Scientist: A phenylalanine juts from a strand of the target, right under the binder's first helix. The target is an acyl-CoA thioesterase from Brevundimonas aveniformis, and the binder is a 67-residue miniprotein.

Target sequence: MTELRVRWGEVDGQEVVFNANYLMYADVAVTEFMRGNGIMDHCRDEFGHTFVVDAHLIFKGSARFDDVLDLSVRCEKIGTSSYVLKVEMRRDGEVLCVADMTYVRAVEGKAAALSEGFKARLGLGDT

Starting binder: GKEYSIRIKLSLEEVIAKIKKYKKEFEELSGKGISAKDLDEIFSKKFNVQLAKELLKAKKKSKKIRN

The two are predicted to dock like this:
């Protein structure tokens, strides 16, 4: 669980977060998830070469300037070269956004299999 | 309505092409003082955020799932 405060650069003229910035919040949350499961310590280069290819965001409410968001992540699926993370973004317990993020590992421009160590660390919440 | 969704999906080839373009643009703006190793490290970390923002901006006309 990670906290993030919404800043001026993330909002429009009505003080509402631009939809694009929820992807930045998701990326912050995913990075902390990868820190917590040891990927940042042991598989950092591999993580740095996994890329979002599919992002499905469901907006249930609007975040505004100065809101504090609670971000949570869990791994929904692990494939050979890909994984799916679900990010939930809450304000005071209210879910504002849910993001299903599909990552693919790529080496030299081509999909590459995730290492067993990487997959094991992703699955710590799954198994 | 109270709930809506946006989906952005690209092929891996499209993603790699965009990363390549942004890396080239960054090299041109920053000049020649940055090592190739440092540049790769900057792009592997920083670029996920920038790519995600570009994908969402390009999909401002969302593919609606409802209504």
């Amino acid at each position: 669980m990670t906290e993030l405060r919404v800043r001026w650069g993330e909002v429009d003229g009505q003080e509402v977060v631009f939809n694009a910035n929820y992807l930045m919040y998701a990326d912050v949350a995913v990075t902390e998830f990868m820190r917590g499961n040891g990927i940042m310590d042991h598989c950092r280069d591999e993580f740095g070469h996994t890329f979002v290819v599919d992002a499905h965001l469901i907006f249930k409410g609007s975040a505004r300037f100065d809101d504090v968001l609670d971000l949570s992540v869990r791994c929904e699926k692990i494939g050979t070269s890909s994984y799916v993370l679900k990010v939930e973004m809450r304000r005071d317990g209210e879910v504002l956004c849910v993001a299903d993020m599909t990552y693919v590992r790529a080496v030299e421009g081509k999909a590459a299999a995730l290492s067993e160590g990487f997959k094991a660390r992703l699955g710590l919440g799954d198994t | 309505g109270k709930e809506y969704s946006i989906r952005i999906k690209l092929s891996l080839e499209e993603v790699i092409a965009k990363i390549k373009k942004y890396k080239k643009e960054f090299e041109e703006l920053s000049g020649k003082g940055i090592s190739a190793k440092d540049l790769d490290e900057i792009f592997s970390k920083k670029f996920n955020v920038q790519l995600a923002k570009e994908l969402l901006k390009a999909k401002k006309k969302s593919k609606k799932i409802r209504n």

How do they fit together?

Colleague: That phenylalanine is target F51. The binder's first strand pairs with the target strand from V53 to F59, its first helix covers F51, and its second lies against target A20 and L23. All structures and binding effects here are computed, not measured.

Scientist: The first trial makes E to D at position 3 and L to V at position 12. Binder E3 rests on target I58 and K60, and L12, in the first helix, on target V104 and A111. True or false: this strengthens binding.

Colleague: False; predicted binding gets weaker, and no reliable pose emerges. Both side chains are shorter and may fall short of their partners, but either could be responsible.

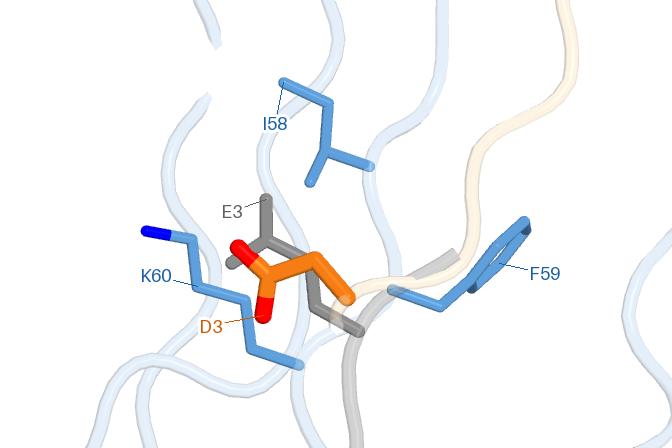
E to D at position 3 near target I58, F59 and K60, with old side chains gray, new ones orange and target residues blue. Each close-up shows one of several predicted models, with close polar atoms joined by dashes; the discussion ignores those that don't recur across predictions.

Scientist: Is L to A at position 12, with L to I at position 51, an upgrade or a downgrade? Binder L51, in the second helix, only grazes target V52.

Colleague: A large predicted downgrade, with no dependable pose. Both trials that shrink L12 lose ground, suggesting its bulk matters here, though neither isolates it.

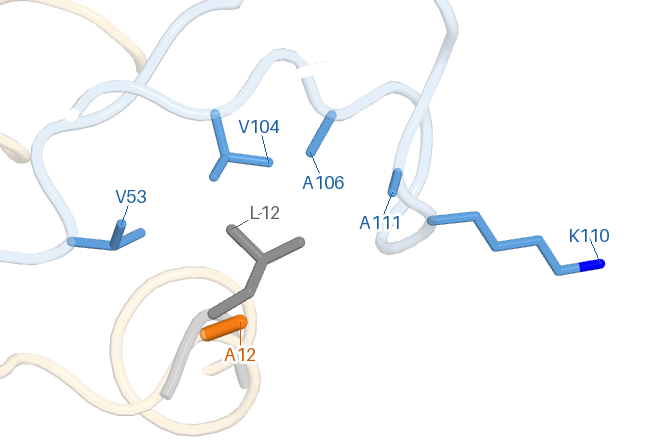
L to A at position 12, near target V104, A106 and A111.

Scientist: Take V to W at position 15 and S to T at position 44. Binder V15 sits against target F51 and V53, while S44 brushes target G48 and H49. Does this help or hurt?

Colleague: It hurts predicted binding badly, and the pose becomes uncertain. Tryptophan may be too large for valine's space, though the threonine could contribute.

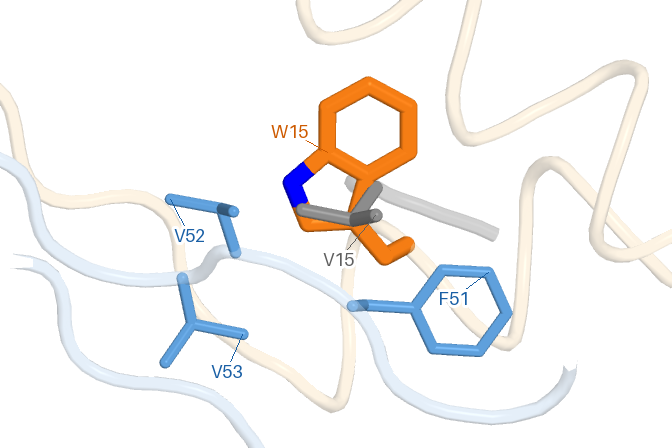
V to W at position 15, near target F51, V52 and V53.

Scientist: What about I to V at position 6 and I to L at position 65? Binder I6 pairs its backbone with target L57 and leans on F59; I65, in the tail, has no lasting contact. Harmful or helpful?

Colleague: Neither; the prediction is roughly neutral, so the starting design remains the baseline. V6 keeps the same contacts and L65 stays free. Valine suits strands, and backbone pairing needs no extra methyl group.

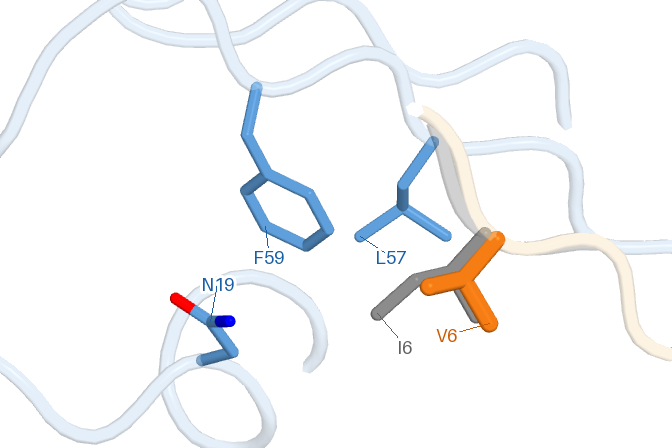
I to V at position 6, near target L57 and F59.

Scientist: Assess whether K to E at position 45 and V to A at position 49 damage binding. Both are in the binder's second helix, where K45 has no steady partner and V49 touches target M24 and D27.

Colleague: They do; predicted binding suffers severely, with no trustworthy pose. Alanine offers less surface to pack, but the charge reversal could matter too.

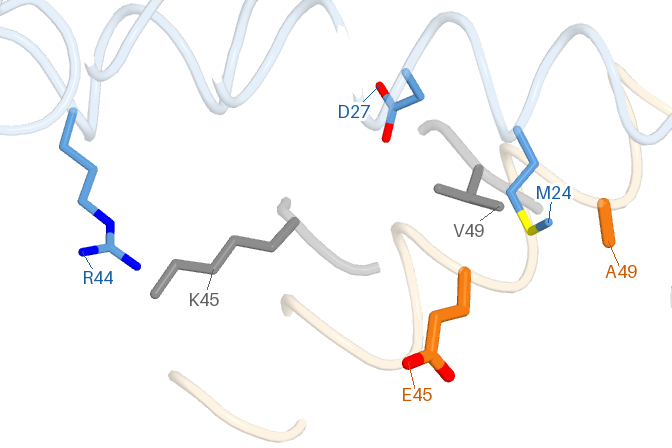
K to E at position 45 and V to A at position 49, overlaid on the earlier pose near target M24, D27 and R44.

Scientist: Binder Y4 hydrogen-bonds to target N19 and pairs with and leans on F59, while I8 pairs with target A55. True or false: Y to F at position 4 with I to V at position 8 strengthens binding.

Colleague: False; predicted binding is essentially unchanged, and neither is kept. The strand pairing and ring packing survive. The N19 bond goes, while binder S44 gains one to the backbone of target G48, so the hydroxyl may be dispensable or its loss offset.

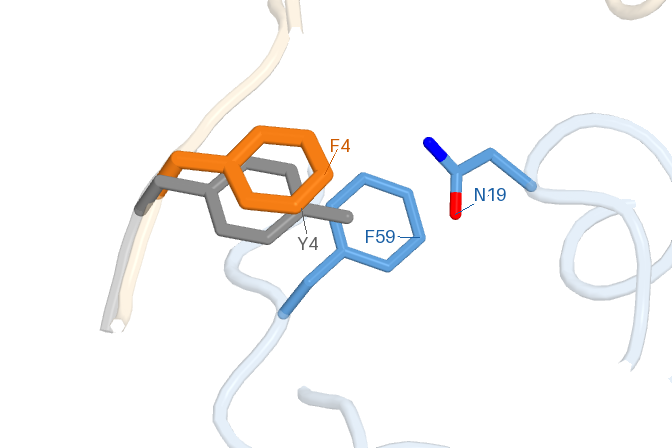
Y to F at position 4, near target N19 and F59.

Scientist: Now V to A at both positions 15 and 49, the binder valines against target F51 and V53 and against M24 and D27. Upgrade or downgrade?

Colleague: A steep predicted downgrade, without a credible pose. Trimming both helices probably removes too much hydrophobic packing. Both trials with A49 fare poorly, but each carries another substitution.

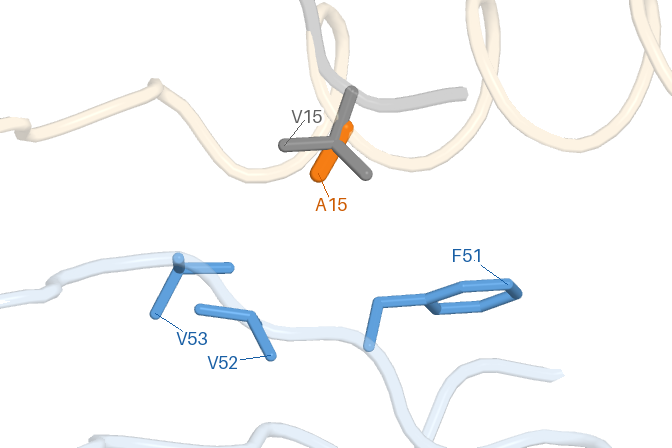
V to A at position 15, near target F51, V52 and V53.

Scientist: Consider D to Q at position 40 and K to E at position 53, in the binder's second helix. D40 has no stable contact, and K53 skims target A20 and N21. Help or hurt?

Colleague: It helps greatly in the prediction and becomes the baseline. Q40 hydrogen-bonds to the backbones of target F47 and T50 and rests on G48, while E53 has no steady partner. The pose shifts: binder A36 meets target H49, binder F43 meets target F51 and binder I16 meets target K110, while L12 leaves target V104. Glutamine is longer than aspartate and can donate hydrogen bonds, which plausibly explains the gain, although the substitutions come together.

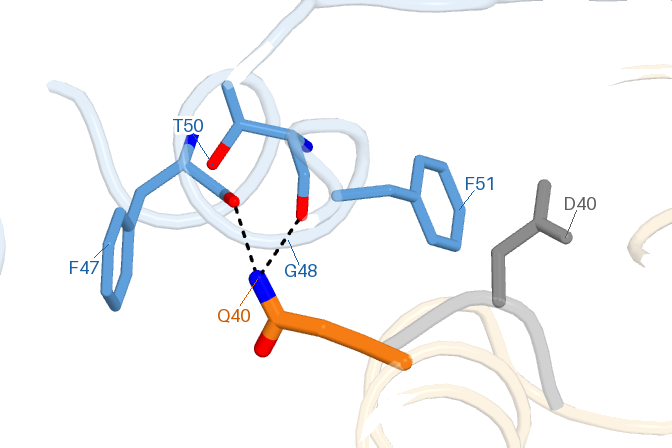
D to Q at position 40, with the old binder overlaid on the new pose, near target F47, G48 and T50.

Scientist: In this pose, binder L51 touches target L23, and A52 only just reaches target A20. Are L to F at position 51 and A to K at position 52 harmful or helpful?

Colleague: Helpful, by the prediction, and both join the baseline. Binder F51 spans target A20, L23 and L57, and K52 lies against A20. Q40 adds a bond to target T50, though binder F47 leaves target D54 and binder N48 loses its bond to target D27. The ring probably fills the hydrophobic space between the target's helix and strand better than leucine.

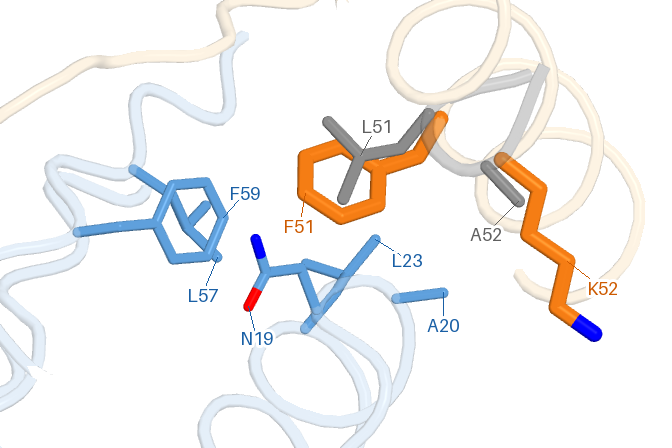
L to F at position 51 and A to K at position 52, near target A20, L23 and L57.

Scientist: Assess whether K to M at position 23 and L to R at position 39 do damage. Binder K23 has no regular contact, and L39 grazes target F51.

Colleague: They do; predicted binding falls sharply, and no clear pose remains. A charge may be unwelcome beside that hydrophobic ring, though the methionine is not excluded.

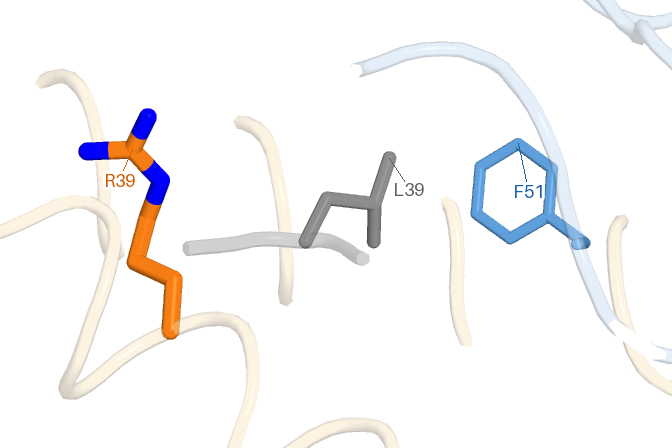
L to R at position 39, overlaid on the earlier pose near target F51.

Scientist: Binder E3 rests on target I58 and forms a salt bridge with K60, and A36 sits on target H49. True or false: E to L at position 3 with A to E at position 36 strengthens binding.

Colleague: False; predicted binding gets much weaker. L3 still touches K60 but cannot pair with its charge, and E36 leaves H49. The pose moves, and despite new packing by binder L12 and V15, Q40 loses its hold on target F47 and G48. The lost salt bridge or the larger, charged residue at 36 could be the cause.

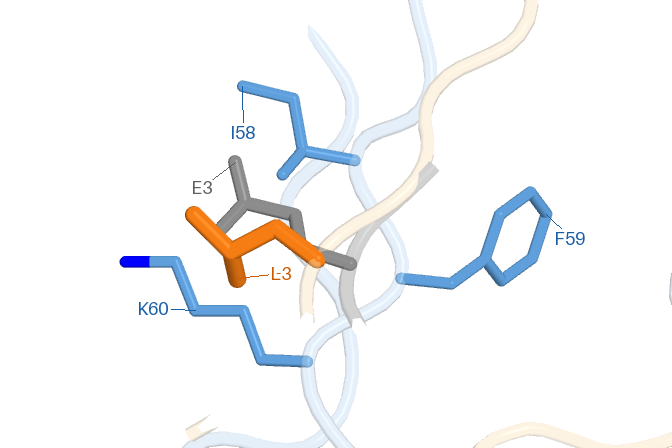
E to L at position 3, near target I58, F59 and K60.

Scientist: Next are I to R at position 19 and K to H at position 20. Binder I19 lies on target F51, and K20 brushes target G109. Upgrade or downgrade?

Colleague: A major predicted downgrade. R19 still lies on F51, H20 has no steady contact, and Q40 loses a bond to target T50. Those modest changes hardly explain the drop; partly burying a charge might.

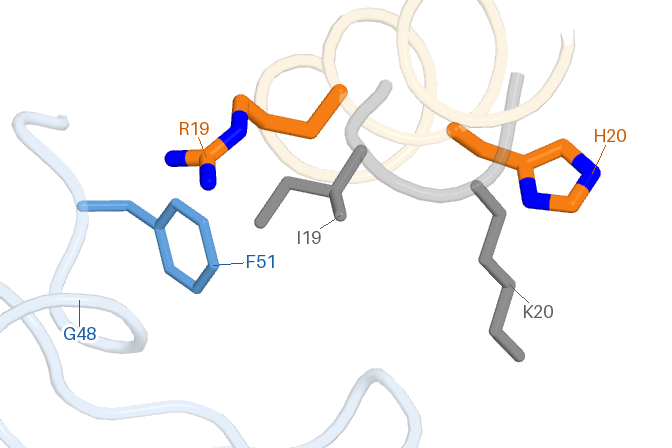
I to R at position 19 and K to H at position 20, with the old binder overlaid on the new pose, near target G48 and F51.

Scientist: Do K to R at position 2 and F to I at position 51 help or hurt? Binder K2 skims target F59, and binder F51 covers target A20, L23 and L57.

Colleague: They hurt predicted binding. R2 behaves like the lysine, but I51 reaches only L23. Binder F47 trades target L23 for D54, and Q40 loses a bond to T50. This supports the inference that position 51 benefits from a broad ring.

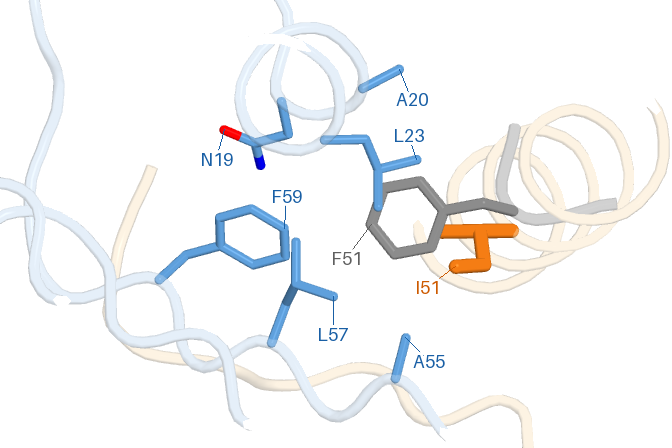
F to I at position 51, near target A20, L23 and L57.

Scientist: Then there are I to F at position 16 and N to Y at position 67. Binder I16 touches target G109 and K110, while N67, at the chain's end, has no lasting partner. Harmful or helpful?

Colleague: Helpful in the prediction, so this is the new baseline. F16 spreads over target A106, G109, K110 and A111, as binder L12 gives up A111. Y67 settles on target F18 and A20 and pairs its backbone with N19, and binder F47 regains target D54. Each ring adds buried surface, so either or both may explain the gain.

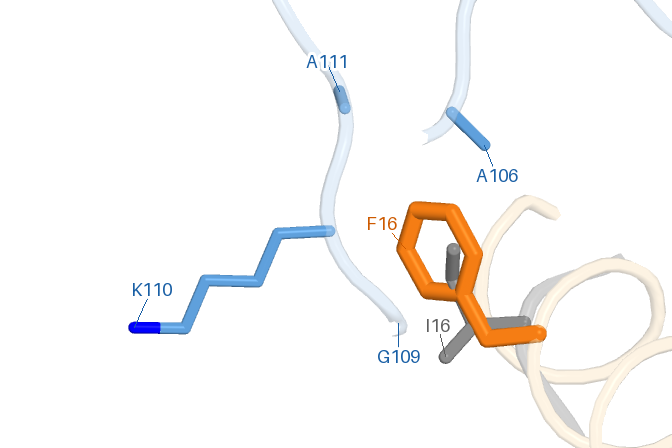
I to F at position 16, near target A106, G109, K110 and A111.

Scientist: Assess whether I to V at position 8 and L to T at position 55 damage binding. Binder I8 pairs with target A55, and L55 lies on target N19 and A20.

Colleague: They do; predicted binding suffers heavily, and the pose is unresolved. V8 is tolerated alongside F4 on the earlier baseline, so suspicion falls on T55, which is smaller, more polar and less suited to a helix.

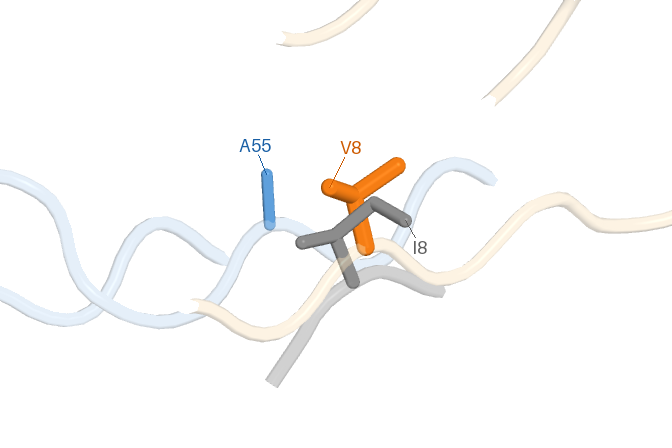
I to V at position 8, near target A55.

Scientist: Binder L39 now rests on target F51, and K63 has no steady contact. True or false: L to R at position 39 with K to Q at position 63 strengthens binding.

Colleague: False; predicted binding gets far weaker. R39 leaves F51 and just grazes target H49, while Q63 stays free. Binder F16 loses target K110 and A111, L12 takes up A111, and V15 moves from target V53 to F51. R39 appears in two large losses with different partners, making it the likely cause.

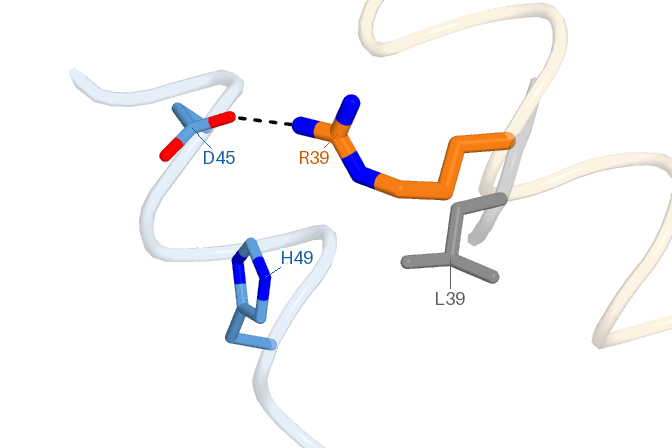
L to R at position 39, with the old binder overlaid on the new pose, near target D45 and H49.

Scientist: Which design comes out best overall?

Colleague: The one carrying F16, Q40, F51, K52, E53 and Y67. It has a confidently modelled interface and is predicted to bind far better than the start.

Final binder: GKEYSIRIKLSLEEVFAKIKKYKKEFEELSGKGISAKDLQEIFSKKFNVQFKEELLKAKKKSKKIRY

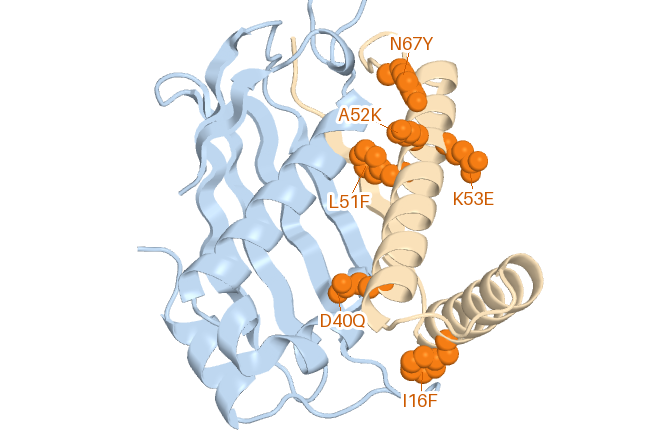
The final complex, with the target pale blue, the binder pale orange and side chains that differ from the start as orange spheres.

Scientist: So what does this target want from a binder?

Colleague: The predictions favor a strand, binder positions 4 to 10, paired with target V53 to F59 and flanked by salt bridges from binder E3 to target K60 and binder R7 to target D54. Around target F51 and V53, they favor hydrophobic side chains: binder V15, I19, L39 and F43. Glutamine at 40 suits the target backbone at F47 and T50. Aromatics suit position 51, between target L23 and L57, position 16, on the loop from A106 to A111, and position 67, beside target F18. Binder F47 and L55 add packing along the target's helix.

Because the substitutions come in pairs, the warnings are inferences. The predictions disfavor arginine at 19 or 39, tryptophan or alanine at 15, smaller residues at 12, 49 or 55, and giving up E3 or the small side chain at 36.